Client: Which surface of the target does this binder cover?

Consultant: The target is the ribosomal processing cysteine protease Prp from Leptospira, and the nanobody lies along a helix and the neighbouring strands and loops. Every structure here is computed, and every verdict on binding is a prediction rather than a measurement.

Client: The target sequence is: MIRIRITRTGEFYSSLESEGHSSVSFGKKGENLLCSAVSVLVQTLYLYLLQSGKTKPAEVRDGYLRFEVLEQDVLIQNSFDLVLSGLKNLKNQYPTEIELIGVPENGT

The starting nanobody is: QVQLQESGGGTVQPGGSLKLSCSAAPEIISIAYLMGWFRQAPGQEREFVAGITWLGGYAYYADSVKGRFTISRDNAMNAVYLQMNSVKAEDTAVYYCAAESLRIIGGRFSKIDYWGQGTQVTVSS

Co-folded model of the target and the binder:
């Protein structure tokens, strides 16, 4: 199971933590397509915010990533919402493989 | 082949200034998102000093050096610099240039760190 934990201060996103992996591939060729899709979405959010000066460097370990935002602004809010749309869609398709924690809408 | 190479270390008086340089090999530049400096005093753990995002140029500092040290980069020269001002005895350490790549390997996050060999900075009267 992949767990995505999001914290907020009021309605503003303040951190994301991603941990866990599915060792069971959903790909037909031994590829872990679901883990890769989740990892790309999370990594894209982090790297975009990092390159925009909106986050501190993440804590990264094998299968783990956590970062905190430095401020509250619309770029951060919109970036999280964009990536969460993708993660929610994946959760809807693979509800036993993905857990979204601290997300304000659609059953979190 | 050397991927990261530091220079500019030496002895400096308290309150003085020193500038460190780090040259990065082209293959490091193509994959690194964050470059910076760590330091290690004898008997201590290696600690973060300063980092800079390669594309955006945003700098990050440890609290102990904020306001005294300035990190910068020169994308044309594939180089990162650390301007050390108002140095203190506690700044004495081996300074390492570092680059960080964030990869996805087998669907998992993988942080790959690249390190230089280090350059000694000694703050003494």
């Amino acid at each position: 199971m992949i767990r995505i934990r999001i914290t907020r201060t009021g309605e503003f996103y303040s951190s994301l933590e991603s941990e866990g992996h599915s060792s069971v591939s959903f790909g037909k060729k031994g590829e872990n397509l679901l883990c890769s899709a989740v990892s790309v979405l999370v990594q894209t959010l982090y790297l975009y915010l990092l390159q925009s000066g909106k986050t501190k460097p993440a804590e990264v370990r094998d299968g783990y990533l956590r970062f905190e935002v430095l401020e509250q602004d619309v770029l951060i809010q919109n970036s999280f919402d964009l990536v969460l749309s993708g993660l929610k869609n994946l959760k809807n398709q693979y509800p036993t493989e993905i857990e979204l924690i601290g997300v304000p809408e659609n059953g979190t | 082949q050397v991927q990261l190479q530091e220079s500019g270390g030496g002895t400096v008086q308290p309150g003085g200034s020193l500038k460190l340089s780090c040259s990065a090999a082209p293959e490091i530049i193509s994959i690194a998102y964050l470059m910076g400096w760590f330091r290690q005093a004898p008997g201590q753990e290696r600690e973060f000093v300063a980092g800079i995002t390669w594309l955006g140029g945003y700098a990050y500092y440890a609290d102990s050096v904020k306001g005294r040290f300035t990190i910068s980069r020169d994308n044309a020269m594939n180089a990162v610099y650390l301007q050390m001002n108002s140095v203190k005895a506690e700044d004495t350490a081996v300074y390492y240039c570092a680059a960080e790549s964030l990869r996805i390997i087998g669907g998992r996050f993988s942080k790959i760190d690249y390190w230089g060999q280090g350059t000694q900075v000694t703050v003494s009267s």

Numbering is sequential along each chain, with no antibody scheme. Each design mutates the binder and is compared with the incumbent, the best so far. What would you expect from S110K, in CDR3, where serine makes no steady contact?

Consultant: Expect stronger binding, probably. The lysine forms a salt bridge with target D62, so charge pairing is the likely benefit. This becomes the incumbent.

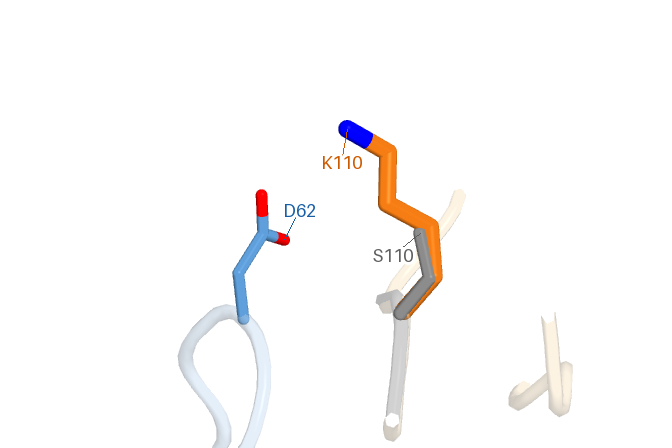
S110K beside target D62, with the old side chain gray, the new one orange and target residues blue. These views use one predicted model apiece and draw its polar contacts as dashes; the text goes by what most predictions agree on, which may be fewer bonds.

Client: Would you keep or drop Y33D, Y58N and F109P together? Y33 touches target L47, L50 and Q51; Y58 lies against Q51, S52 and G53; F109 contacts S39, V42, Q43 and G63 through L65.

Consultant: Keep them; predicted binding improves, giving a new incumbent. D33 retains L47 and a backbone hydrogen bond to Q51, while N58 bonds to Q51's backbone. P109 touches only G63 and L65. The added bond may help, but no single mutation can take the credit.

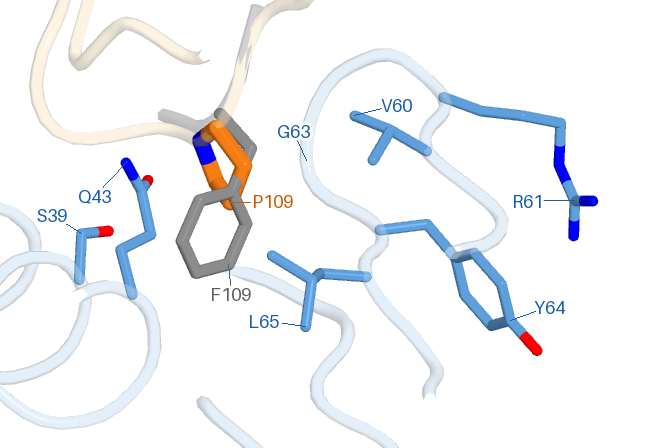
F109P with target S39, Q43, V60, R61 and G63 through L65.

Client: Might L55I with L102T bind more poorly? L55 rests on target Q51 and bonds to it through the backbone; L102 nestles among Q43, Y46, L47, V60 and L65.

Consultant: Yes, poorer binding is expected. T102 reaches only Q43, and binder positions 33, 55 and 56 lose their bonds to Q51. Threonine is probably too short and polar for this largely hydrophobic patch, though I55 may contribute.

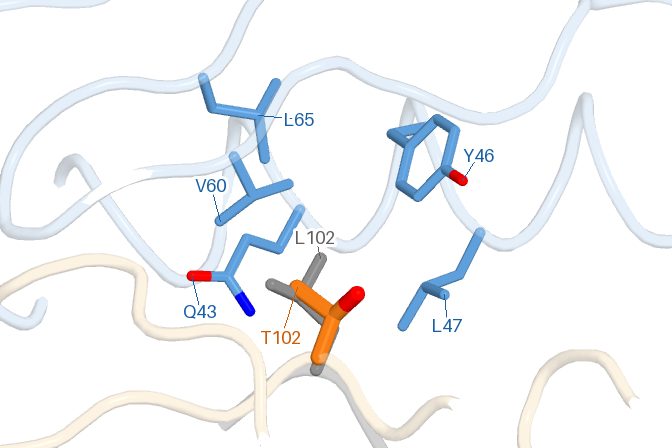
L102T with target Q43, Y46, L47, V60 and L65.

Client: Is W54S with L102I going to bind worse? W54 only grazes target Q51, and L102 fills that same patch.

Consultant: Yes, worse, by prediction. S54 also just grazes Q51, while I102 keeps Q43, Y46 and V60 but misses L47 and L65. Isoleucine branches nearer the backbone, so shape may matter alongside hydrophobicity, although the two mutations aren't separated.

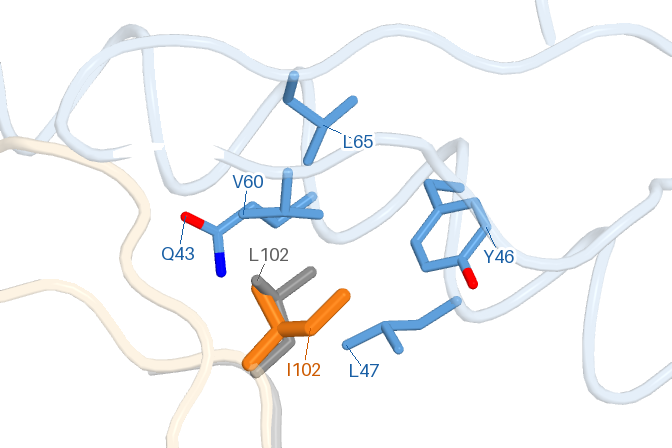
L102I with target Q43, Y46, L47, V60 and L65.

Client: Up, down or flat for I104H? The isoleucine sits against target S39, V40 and Q43.

Consultant: Far down, in the prediction. Histidine hardly touches those residues, and binder G107 loses its backbone bond to S39. A flat, polar ring apparently fits this part of the helix much less well than an aliphatic side chain.

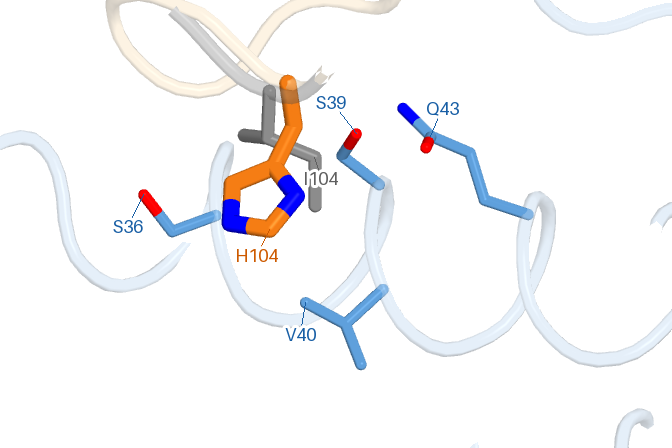
I104H with target S36, S39, V40 and Q43.

Client: What would you expect from D33Y with L34Y? D33 touches target L47 and bonds to Q51; L34 contacts L50 and P57.

Consultant: Expect much weaker binding. Y33 keeps only L47 and Y34 only P57, and backbone bonds to Q51 vanish at binder positions 33, 55 and 56. Adjacent rings may push CDR1 and CDR2 out of position.

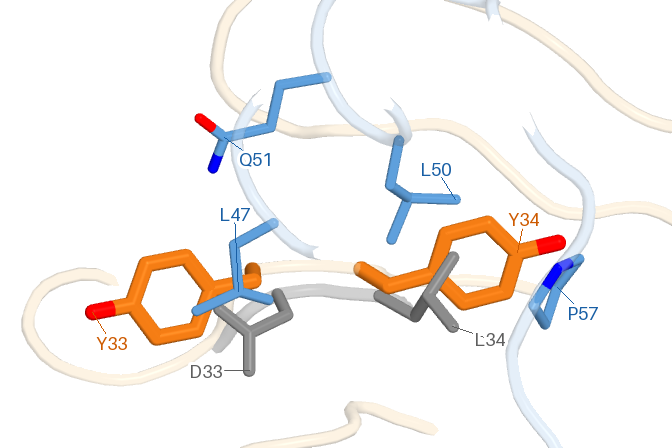
D33Y and L34Y with target L47, L50, Q51 and P57.

Client: Keep or drop L55F with P109I? L55 holds target Q51; P109 touches L65 and bonds backbone to backbone with G63.

Consultant: Either way; predicted binding hardly shifts, so the incumbent stays. I109 keeps the G63 bond and adds S39 and V42, while F55 nearly leaves Q51. A gain and a loss may cancel, or both may matter little.

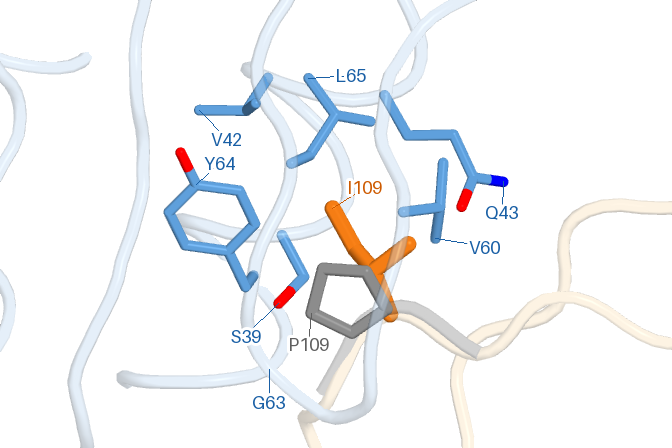
P109I with target S39, V42, Q43, V60 and G63 through L65.

Client: Might G56D with R108S bind more poorly? G56's backbone bonds to target Q51; R108 touches G63 and forms a salt bridge with D62.

Consultant: Yes, poorer binding is expected. S108 bonds to H21 but cannot replace the charge pair, and D56 merely leans on Q51. Binder L55 and P109 also lose their backbone bonds. Either mutation could be responsible.

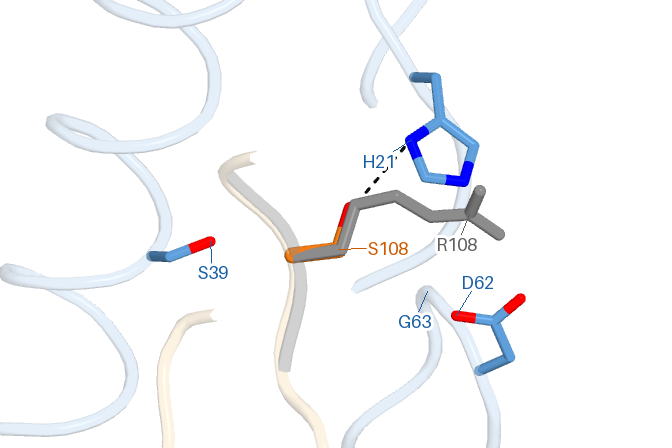
R108S with target H21, S39, D62 and G63.

Client: Is the combination of Y60R, I104W and P109I going to bind worse? Y60 touches target P57 and bonds to T55's backbone; I104 covers S39, V40 and Q43; P109 meets G63 and L65.

Consultant: Yes, far worse in the prediction, with no reliable pose from which to read contacts. P109I was tolerated earlier, so suspicion falls on tryptophan's bulk at 104 or the arginine at 60.

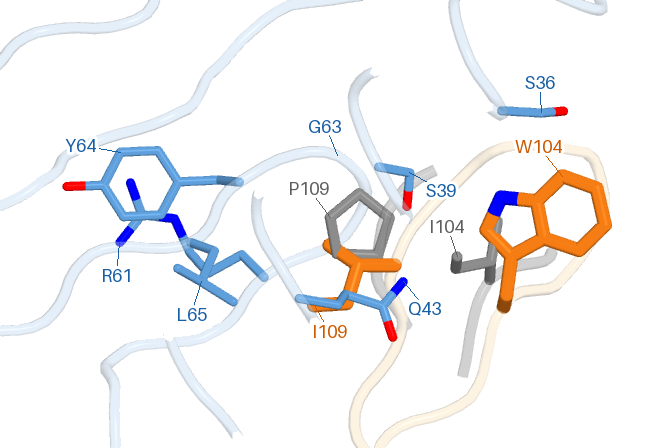
P109I and I104W with target S36, S39, Q43, R61 and G63 through L65.

Client: Up, down or flat for P109Q alone, again replacing the proline against target G63 and L65?

Consultant: Flat, as predicted. Glutamine keeps the G63 bond and adds hydrogen bonds to Q43 and S39's backbone. These may only repay the cost of taking a polar group out of water.

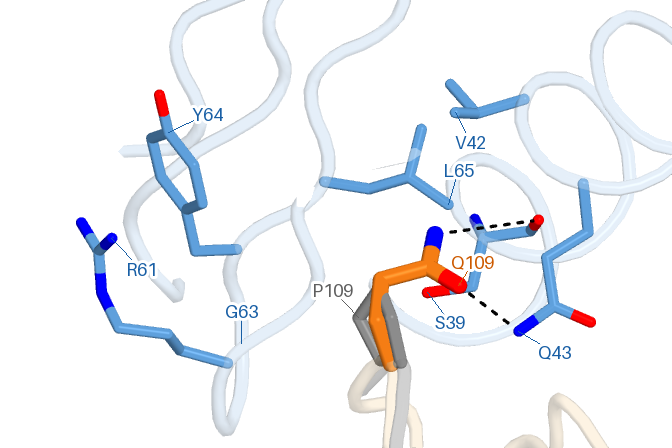
P109Q with target S39, V42, Q43, R61 and G63 through L65.

Client: What would you expect from L55N, replacing the leucine that lies on and bonds to target Q51?

Consultant: Expect roughly unchanged binding. Asparagine scarcely reaches Q51, and binder G56 loses its bond there too. These particular contacts therefore seem dispensable.

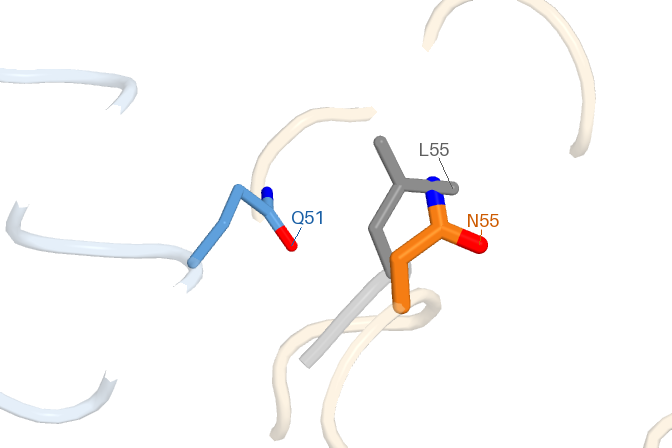
L55N beside target Q51.

Client: Keep or drop L34Y by itself? The leucine spans target L50 and P57.

Consultant: Drop it; predicted binding suffers. Tyrosine keeps P57 but loses L50, and binder positions 33, 55 and 56 again lose their Q51 bonds. So this ring is enough to disturb them, probably through its bulk.

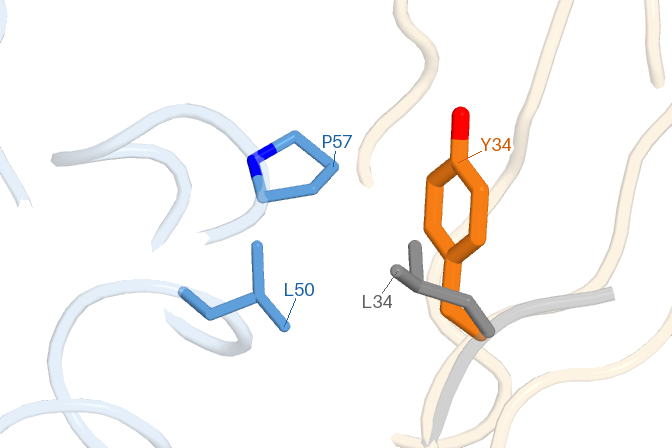
L34Y with target L50 and P57.

Client: Might D33Y, L55S and R108T together bind more poorly? D33 touches target L47, both D33 and L55 bond to Q51, and R108 pairs with D62.

Consultant: Yes, poorer binding is expected. Y33 touches L47 and L50, S55 touches Q51, and neither bonds to Q51. T108 keeps only G63, and although binder K110 pairs with D62, P109 loses its G63 bond. Both replacements of R108 break that bond, hinting that arginine steadies the loop, but neither comes alone.

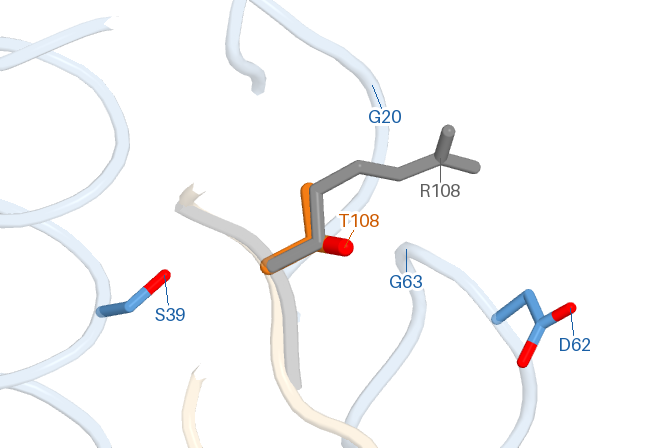
R108T with target G20, S39, D62 and G63.

Client: Is L34F going to bind worse? It replaces the same leucine between target L50 and P57.

Consultant: Yes, predicted binding is worse. Phenylalanine also loses L50, although the Q51 bonds survive. That points to the ring itself as a poor fit, with or without tyrosine's hydroxyl.

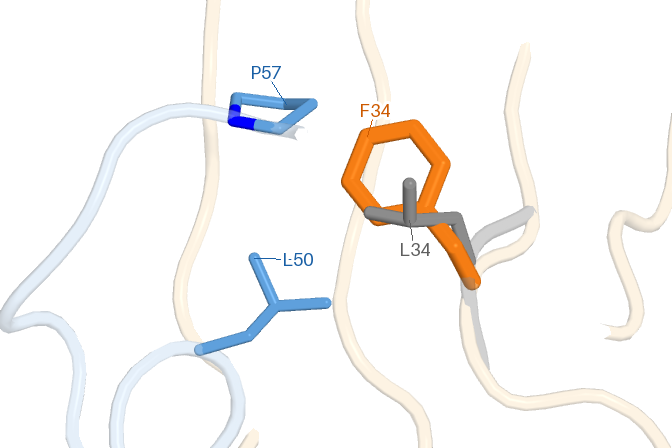
L34F with target L50 and P57.

Client: Up, down or flat for L55Q, N58Y and L102R? L55 and N58 bond to target Q51, and L102 occupies the patch around Y46, V60 and L65.

Consultant: Sharply down, by prediction. Q55 keeps its bond, and Y58 rests on S52 and G53. R102 bonds to Y46 and A58's backbone but loses L65, while binder I104 loses Q43. A charge in a hydrophobic patch is the likeliest cause, though it isn't isolated.

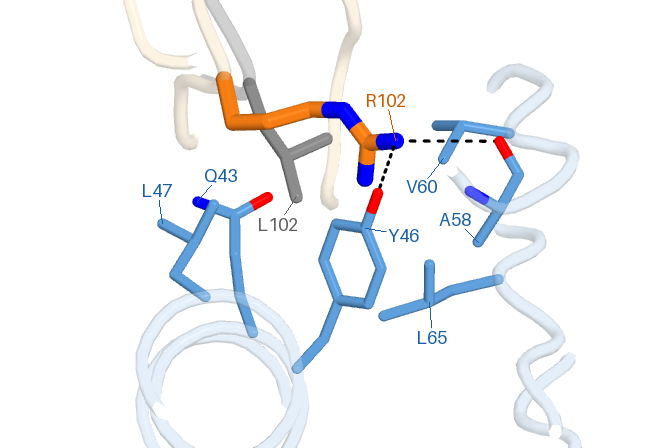
L102R with target Q43, Y46, L47, A58, V60 and L65.

Client: What would you expect from I29V, N58Y and K110S? I29 has no steady contact, N58 bonds to target Q51 and touches G53, and K110 only brushes V60 in the incumbent.

Consultant: Expect about the same binding. V29 stays clear, Y58 lies along Q51, S52 and G53, and S110 also brushes V60. The lysine's early benefit may depend on its surroundings, and tolerance of Y58 strengthens the case against R102.

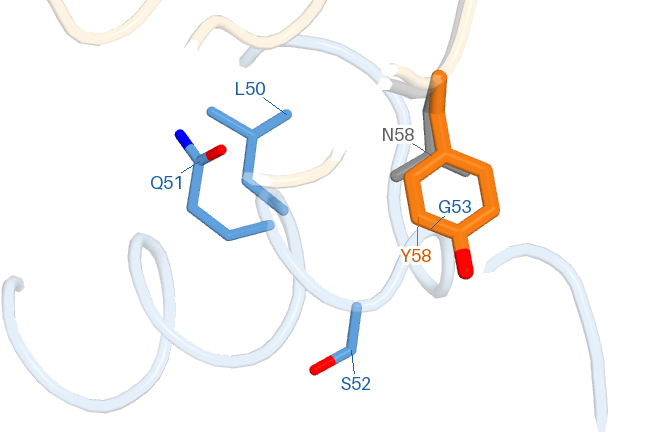
N58Y with target L50, Q51, S52 and G53.

Client: Keep or drop L34I with P109F? L34 touches target L50 and P57; P109 touches G63 and L65.

Consultant: Keep them; predicted binding improves, and this becomes the incumbent. I34 holds both L50 and P57. The restored phenylalanine covers S39, V42, Q43 and L65 while keeping the G63 bond. Broader hydrophobic contact may help, but isoleucine and glutamine also reach further than proline without a gain, so I34 could matter too.

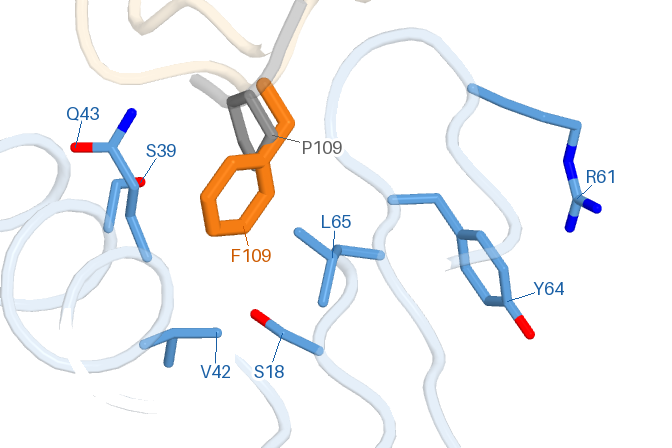
P109F with target S18, S39, V42, Q43, R61, Y64 and L65.

Client: Which design is best overall?

Consultant: That last one, carrying Y33D, L34I, Y58N and S110K. It is predicted to bind far better than the start, with a confidently modelled interface.

Its sequence is: QVQLQESGGGTVQPGGSLKLSCSAAPEIISIADIMGWFRQAPGQEREFVAGITWLGGNAYYADSVKGRFTISRDNAMNAVYLQMNSVKAEDTAVYYCAAESLRIIGGRFKKIDYWGQGTQVTVSS

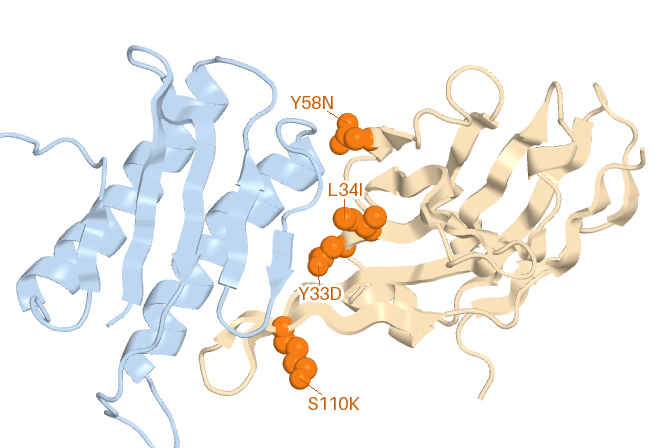
The final complex, with the target pale blue, the binder pale orange and side chains that differ from the start as orange spheres.

Client: So what does this target want from a binder?

Consultant: The predictions favor well-fitted aliphatic side chains at three binder positions: leucine at 102 against target Y46, V60 and L65, isoleucine at 104 against S39, V40 and Q43, and isoleucine or leucine at 34 against L50 and P57. They also lean toward arginine at 108 for target D62, and aspartate at 33 and glycine at 56 beside Q51, though those choices are never isolated.

Binder position 109 accepts varied side chains while its backbone bonds to target G63, with phenylalanine in the best design. Positions 55 and 58 look forgiving. The predictions argue against aromatic rings at 34 or 104, against short, beta-branched or charged replacements at 102, and against assuming that extra hydrogen bonds mean tighter binding.